Designing a minibinder against an archaeal YbhB/YbcL protein

A tryptophan sits on a strand of the target, among loops rich in glycine, proline and charged residues. Its indole ring offers a broad, largely nonpolar surface to a partner. The target is an archaeal Raf kinase inhibitor-like protein of the YbhB/YbcL family, possibly a single domain of it, and the binder is a helical protein of 93 residues. All structures and binding effects here are predicted by computation, not measured in a laboratory.

The target sequence: MKLEAPDLADKSGFMKKEYTVDGADVSPELTWSDVPAGTKSFALWVHDPDAPDPKKPLRDWKHWIIVNIPATARKIPKGGTIGEEIPNDGGGKEYGGPSPPIGVHRYFFKLYALNVDKLAGVTKDTFMKKVEPYKIAEAEIMAKYGRK

The starting binder: KLTAKQLRKKVPMFDIMSKDIIAAKAKDKLAAIKKKAGGDYDAEVAALMKLMEKEAEKFAKELKEMGVSDADIKKQYSRSEFQKMIDNIRASV

In silico complex, binder last:
């Protein structure tokens, strides 16, 4: 399975300001392909394991969490959503872009193909525990953002 | 200075992340502070409070540069907020 976001980052791998709190704070377009047979749904999360400081990480900040993406889906449009967004660390359900207080952080966009059509009762703290039993493929993109 | 929309998104995230850093530094110093306090709770809390106030100075400066008011900065890094953090640190040992 392959996940792509061709407009997310510049040539150096840094996230474009449009997708961050320093700009429009809009979600990027995501597209995926090479979906395994038996896929019944997808789950996505966007997370920063380098919070608050990559030299001493203490928290895995969840920027965006989506479950129950239809098995027929191959794209999340820019500024849009699909499936069921759940509460994240930004205080709501919507995409919240990077705003690291110190250093350059890594922002992972991870897509999981699942052999179940629906997950119930998923929270930001149980996401991987709920996904892992049904995961049949995964794909990831990483972009950096921050200040040196 | 940031826009009001940008501040509404940055400040809550900055609040959590800066307090993570402050608490981690206080936790790193906890053993030495406990030893010096010799079992005196009020001395231990006073020393932790002083450390947290000092560590918050750089974050308070950054918030001011973003355009956050002095009143809101004072609420974010108040003694009552630091007391909650101290209680959590002491409960985790």
């Amino acid at each position: 399975m392959k996940l792509e976001a061709p407009d997310l980052a510049d040539k150096s791998g840094f996230m474009k300001k449009e997708y961050t709190v320093d700009g429009a704070d809009v979600s990027p377009e995501l597209t995926w392909s090479d979906v395994p047979a038996g896929t019944k749904s997808f789950a996505l999360w966007v997370h920063d394991p380098d919070a608050p400081d990559p030299k001493k990480p203490l928290r895995d900040w969840k920027h965006w969490i989506i479950v129950n993406i239809p098995a027929t889906a191959r794209k999340i449009p820019k500024g849009g959503t699909i499936g069921e967004e759940i509460p994240n660390d930004g205080g709501g359900k919507e995409y919240g872009g990077p705003s690291p207080p110190i250093g350059v952080h890594r922002y992972f966009f991870k897509l999981y193909a699942l052999n179940v059509d629906k997950l119930a009762g998923v929270t930001k703290d149980t996401f991987m525990k709920k996904v892992e039993p049904y995961k049949i493929a995964e794909a990831e993109i990483m972009a950096k953002y921050g200040r040196k | 200075k940031l826009t009001a929309k940008q501040l509404r998104k940055k400040v809550p995230m900055f609040d959590i992340m800066s307090k993570d850093i402050i608490a981690a530094k206080a936790k790193d110093k906890l053993a030495a502070i406990k030893k010096k306090a010799g079992g005196d709770y009020d001395a231990e809390v006073a020393a932790l409070m002083k450390l947290m106030e000092k560590e918050a100075e750089k974050f308070a400066k950054e918030l001011k540069e973003m355009g956050v008011s002095d009143a809101d900065i004072k609420k974010q890094y108040s003694r009552s907020e630091f007391q909650k953090m101290i209680d959590n640190i002491r409960a985790s040992v």

The tryptophan is the target's Trp61, and the binder meets it with its first helix. Every edit is made to the binder, and each round is compared with the current lead, initially the starting design.

Round 1 tries K9R. In the first helix, Lys9 lies against the target's Val21 and forms a salt bridge with Asp25. The variant scores level with the current lead and is not kept. Arginine holds on to Val21 and Asp25, pairs with Glu94 and hydrogen bonds to the backbone of Tyr95. These additions bring no evident gain, so either positive side chain seems adequate.

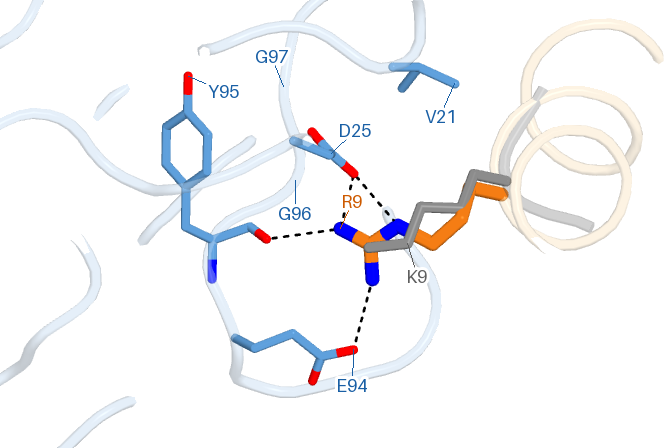
K9R near the target's Val21, Asp25, Glu94 and Tyr95, with the old side chain gray, the new one orange and target residues blue. The close-ups each come from a single predicted structure, whose polar contacts are dashed; the text goes by what most predictions agree on, which may be fewer bonds.

Round 2 makes P12L, replacing a first-helix proline that has no lasting contact with the target. The predicted binding is essentially unchanged, and proline stays. Leucine reaches the target's Gly90, while the binder's Gln6 loses a hydrogen bond to the Asp22 backbone. Nonpolar bulk alone appears to offer little beside this loop.

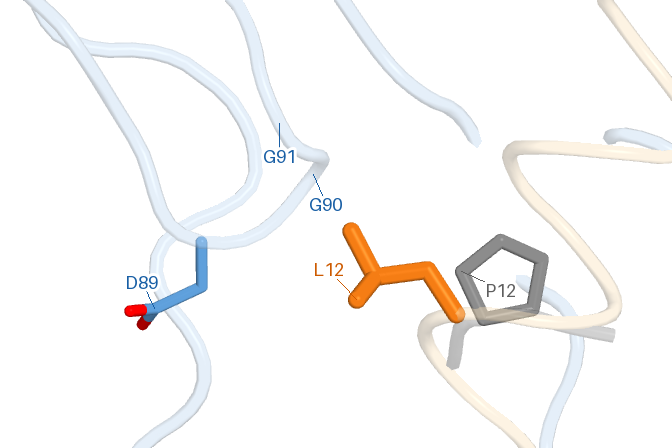
P12L beside the target's Asp89, Gly90 and Gly91.

Round 3 tests M13Y, where methionine rests on the target's Trp61 and Ser99. The design scores below the current lead and is dropped. Tyrosine keeps those partners and adds Pro100, but the binder's Lys10 loses its hydrogen bond to Ser99. A rigid ring may fit this space less comfortably than a flexible chain.

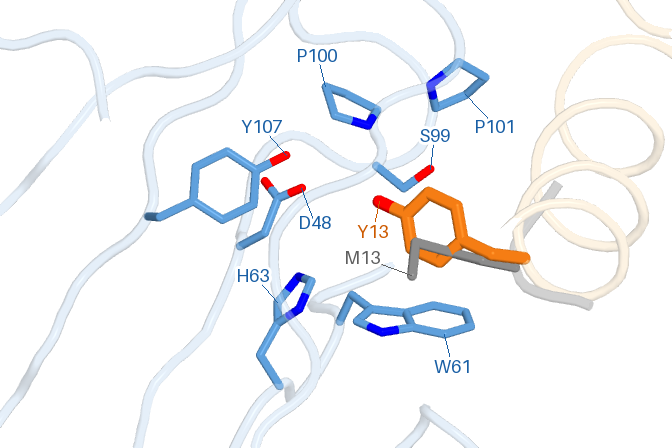
M13Y with the target's Trp61, Ser99 and Pro100.

Round 4 combines M13R/K27M. Met13 touches the target's Trp61 and Ser99, while Lys27, farther along the helix, has no steady partner. This pair is expected to make a weaker binder, so neither edit is retained. Arg13 stays on Trp61 and hydrogen bonds to the Gly97 backbone but leaves Ser99, and Met27 finds no partner. Losing Ser99 may matter, though the edits cannot be judged separately.

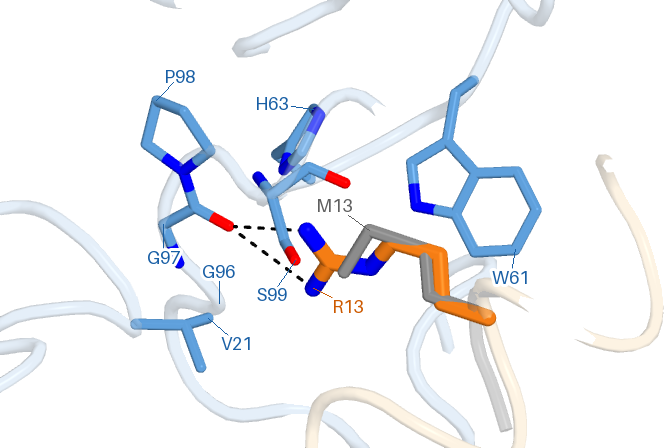
M13R among the target's Trp61, Gly97 and Ser99.

Round 5 turns to the second helix with F59Y, at a phenylalanine that leans on the target's Ile102. The variant scores about the same, leaving the current lead in place. Tyrosine makes no consistent contact with the target, which suggests that the original contact contributes little.

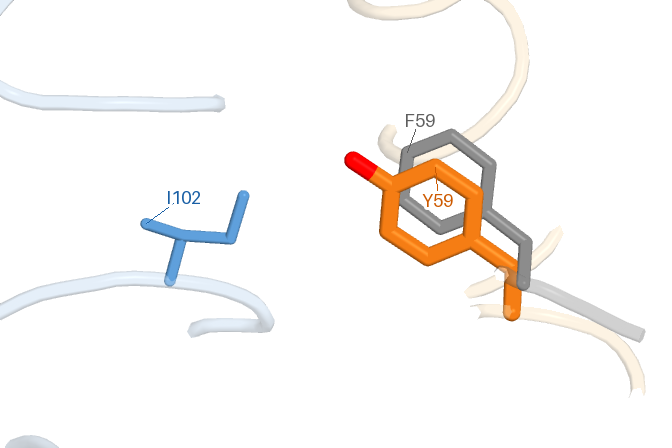
F59Y near the target's Ile102.

Round 6 brings F14P/M17Q/S80A. Phe14 touches the target's Pro101, Met17 nestles among Ala51, Pro52, Trp61 and Pro101, and Ser80 in the fourth helix has no stable target contact. The result scores far below the current lead and is discarded. No reliable bound arrangement emerges. Pro14 is a plausible culprit, since proline lacks the backbone NH that a helix needs, but this round does not isolate it.

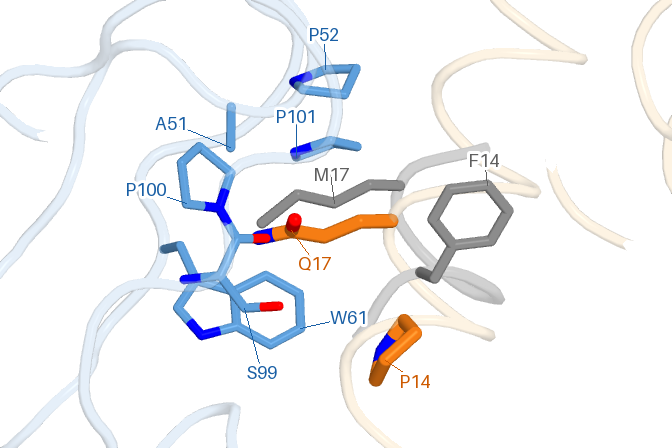
F14P and M17Q near the target's Pro52, Trp61 and Pro101.

Round 7 introduces K5R near the start of the first helix, where lysine makes no persistent contact. The variant is expected to be a stronger binder and becomes the current lead. Arg5 hydrogen bonds to the backbone of the target's Gly23. Its longer reach and additional hydrogen bond donors probably help secure this end of the helix.

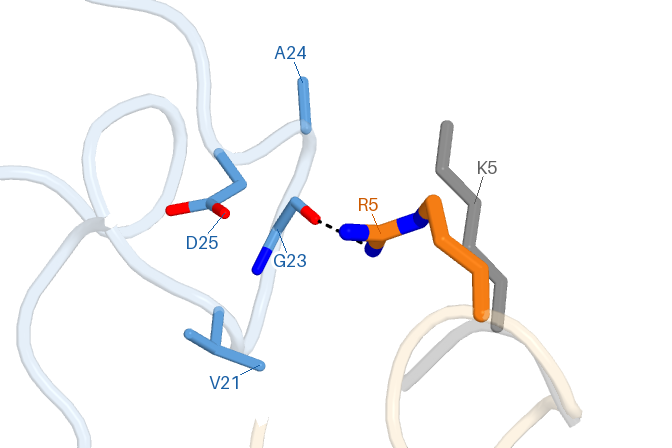
K5R beside the target's Val21, Gly23 and Asp25.

Round 8 pairs P12H/K27M, at positions where neither original residue steadily engages the target. The design scores above the current lead, and both edits are carried forward. His12 touches the target's Trp61 and Gly90 and hydrogen bonds to the Asp89 backbone, while Met27 remains uninvolved. Histidine is the likelier contributor, although it is not tested alone. Unlike leucine, it can both cover the loop and bond to its backbone.

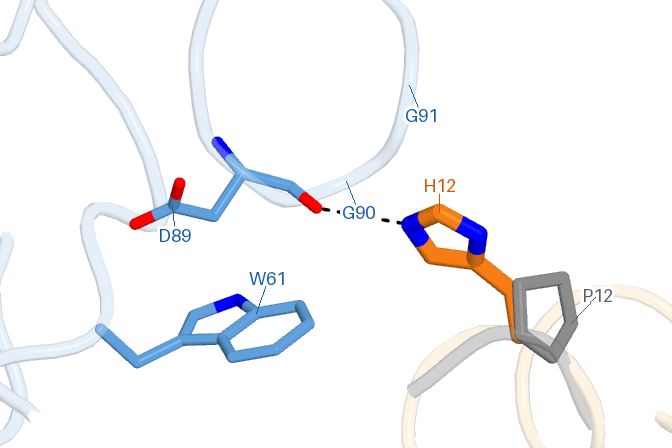
P12H with the target's Trp61, Asp89 and Gly90.

Round 9 exchanges acidic residues through D20E/E62D. Asp20 sits against the target's Pro52 and pairs with Arg59, and Glu62 in the second helix pairs with Arg147. A much weaker binder is expected, and the edits are rejected. Glu20 keeps its partners, but the shorter Asp62 loses Arg147 and only grazes Pro101. Contacts also rearrange along the first helix, where Lys10 loses its hydrogen bond to the target's Ser99. Charge is conserved, so side-chain length presumably matters at one or both positions.

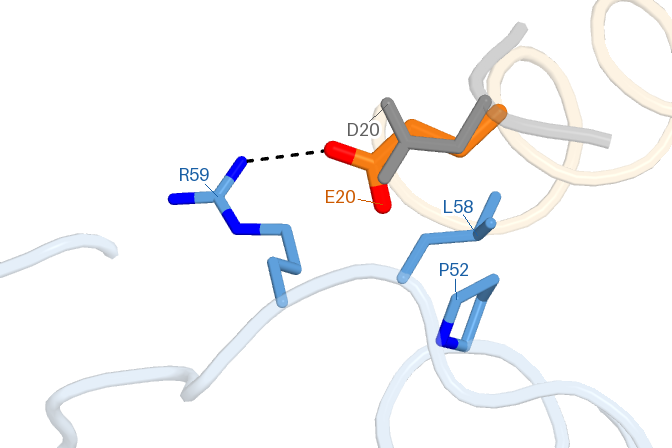
D20E beside the target's Pro52, Leu58 and Arg59.

Round 10 tries K9R/H12F. Lys9 contacts the target's Val21 and Asp25, while His12 meets Trp61, Gly90 and the Asp89 backbone. The variant scores below the current lead and is set aside. Arg9 pairs with Asp25 and Glu94 but leaves Val21. Phe12 covers Trp61, Gly90 and Gly91 without bonding to the backbone. Since K9R was neutral earlier, the missing histidine hydrogen bond is the more likely cause.

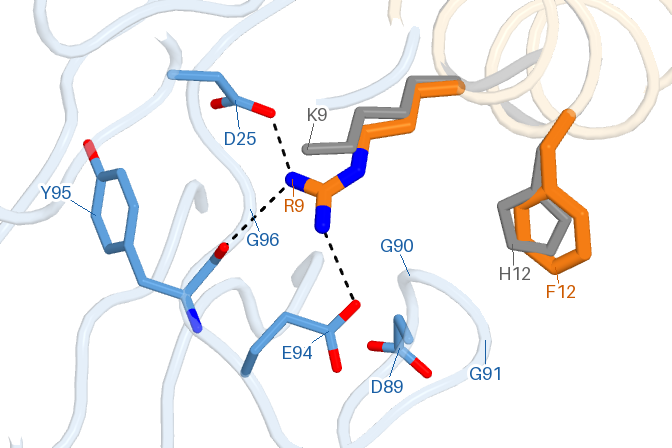
K9R and H12F near the target's Asp25, Asp89, Gly90 and Glu94.

Round 11 applies I16F/D20N/E62N. Ile16 lies on the target's Arg59 and Trp61, Asp20 meets Pro52 and Arg59, and Glu62 pairs with Arg147. This design falls far below the current lead in score and goes no further. The prediction cannot place it on the target with confidence. Neutral asparagines cannot form salt bridges, and phenylalanine may crowd Trp61, so any of the edits could be responsible.

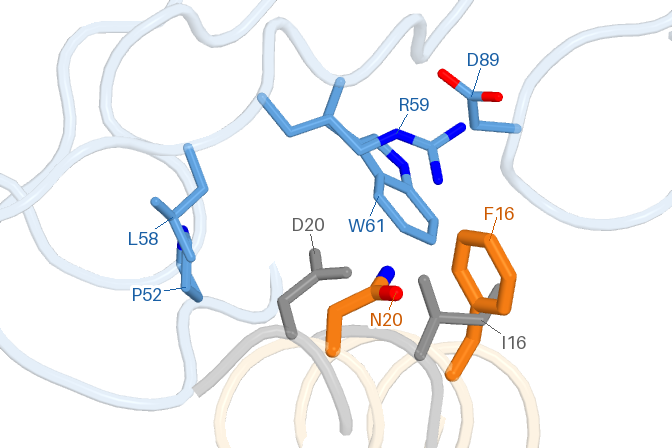
I16F and D20N near the target's Pro52, Arg59 and Trp61.

Round 12 takes M17Q alone, at the methionine touching the target's Ala51, Pro52, Trp61 and Pro101. The score hardly moves, and the edit is not adopted. Glutamine, similar in length, keeps all those partners except Ala51. The position apparently tolerates a polar tip, which points blame for round 6 toward the other edits.

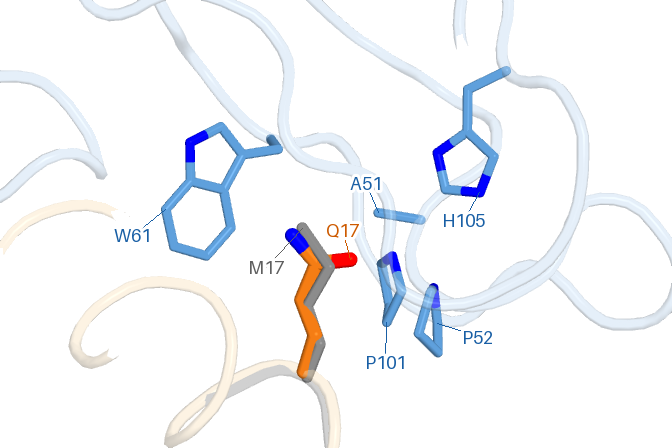
M17Q among the target's Ala51, Pro52, Trp61 and Pro101.

Round 13 joins M13R/M17Q/A23V. Met13 and Met17 both rest on the target's Trp61 and neighboring loops, while Ala23, later in the helix, has no regular contact. The combination scores above the current lead and replaces it. Arg13 lies along the target's Val21, Trp61 and Ser99. Gln17 touches Trp61 and Pro101 and hydrogen bonds to the Ser99 backbone, and Val23 reaches Leu58.

The binder also shifts, so that its Arg5 and Lys9 pair with the target's Glu94 and Lys9 releases Val21 and Asp25. Given that M13R was part of a weaker prediction in round 4 and M17Q alone was neutral, the gain may depend on this new seating, on Val23, or on both.

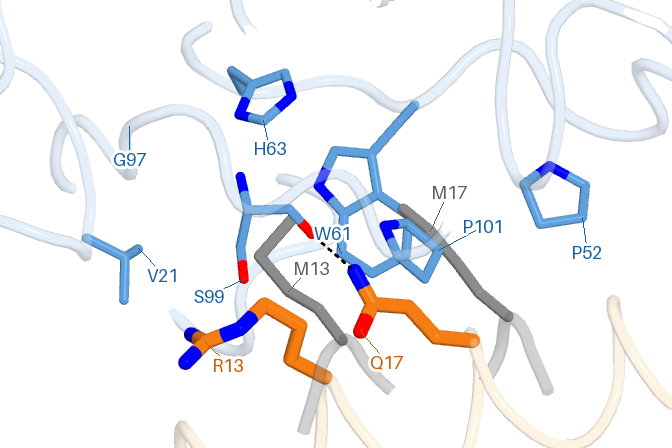
M13R and M17Q with the target's Val21, Trp61, Ser99 and Pro101.

Round 14 makes Q76A in the third helix, where glutamine has no sustained contact with the target. A stronger binder is expected, and this becomes the current lead. Alanine makes no contact either, and Arg13 loses touch with the target's Val21. The contacts do not explain the gain, although alanine's preference for helices might steady the fold.

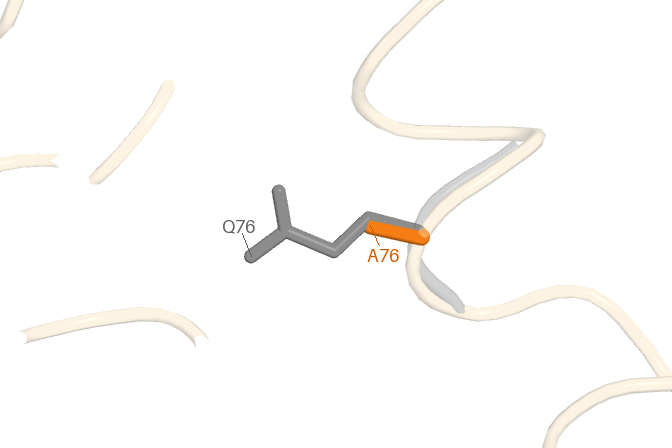
Q76A, with no target residue close enough to be drawn.

Round 15 tests R13K. Arg13 lies against the target's Trp61 and Ser99 and now hydrogen bonds to the latter. The variant scores below the current lead, so arginine stays. Lysine touches Trp61 and Gly90 but loses Ser99 altogether. Positive charge alone seems insufficient, and arginine's flat guanidinium group probably spans Trp61 and Ser99 better in this arrangement.

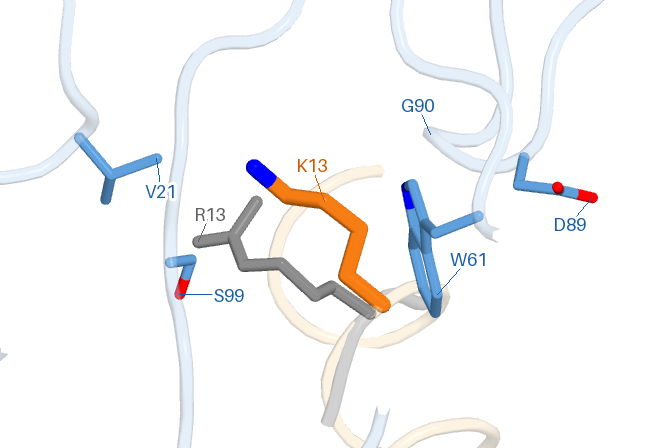
R13K near the target's Trp61, Gly90 and Ser99.

Round 16 combines R13W/Q17L/D28Y. Arg13 and Gln17 both contact the target's Trp61 and hydrogen bond to Ser99, Gln17 also touches Pro101, and Asp28 forms a salt bridge with Lys56. The design is expected to be a far weaker binder and is abandoned. No dependable model of the complex results. Lost polar interactions and added bulk could both contribute, but the individual effects are unknown.

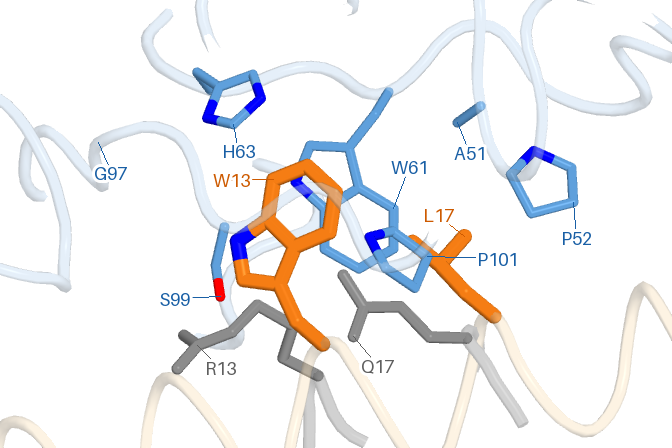
R13W and Q17L near the target's Trp61, Ser99 and Pro101.

The best design overall comes from round 14 and carries K5R/P12H/M13R/M17Q/A23V/K27M/Q76A. It scores far above the starting design, and its interface is predicted with confidence.

Its sequence: KLTARQLRKKVHRFDIQSKDIIVAKAMDKLAAIKKKAGGDYDAEVAALMKLMEKEAEKFAKELKEMGVSDADIKKAYSRSEFQKMIDNIRASV

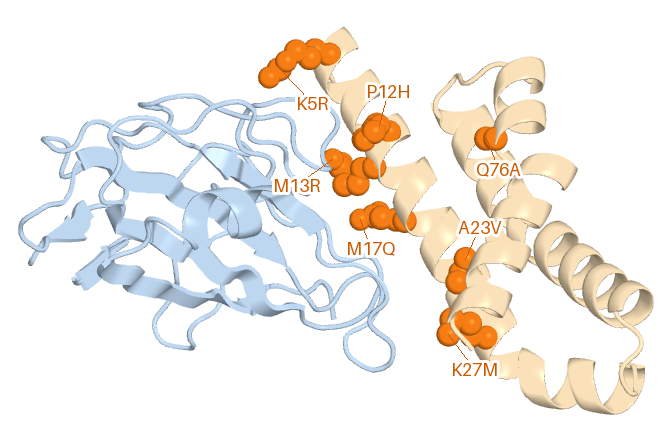
The final complex, with the target pale blue, the binder pale orange and side chains that differ from the start as orange spheres.

The predictions favor a single helix laid across the target's Trp61, covering the ring with the binder's Arg13, Ile16 and Gln17. Arg13 and Gln17 also hydrogen bond to Ser99, an arrangement favored together with Val23. At binder position 12, the preference appears to be for histidine, which can bond to the target's backbone around Asp89 and Gly91. Modest nonpolar side chains complete the surface, with the binder's Ile21 against Pro52, Pro101 and Ile102, and its Val23 against Leu58.

Complementary charges frame this center. The binder's Arg5 and Lys9 face the target's acidic Glu94, while Asp20 and Asp28 meet its basic Arg59 and Lys56. The predictions argue against large aromatic rings or lysine at position 13. More tentatively, because the edits came in groups, they discourage proline at 14, phenylalanine at 12 or 16, and altering the acids at 20, 28 and 62, even though Glu62 is not among the final design's steady contacts.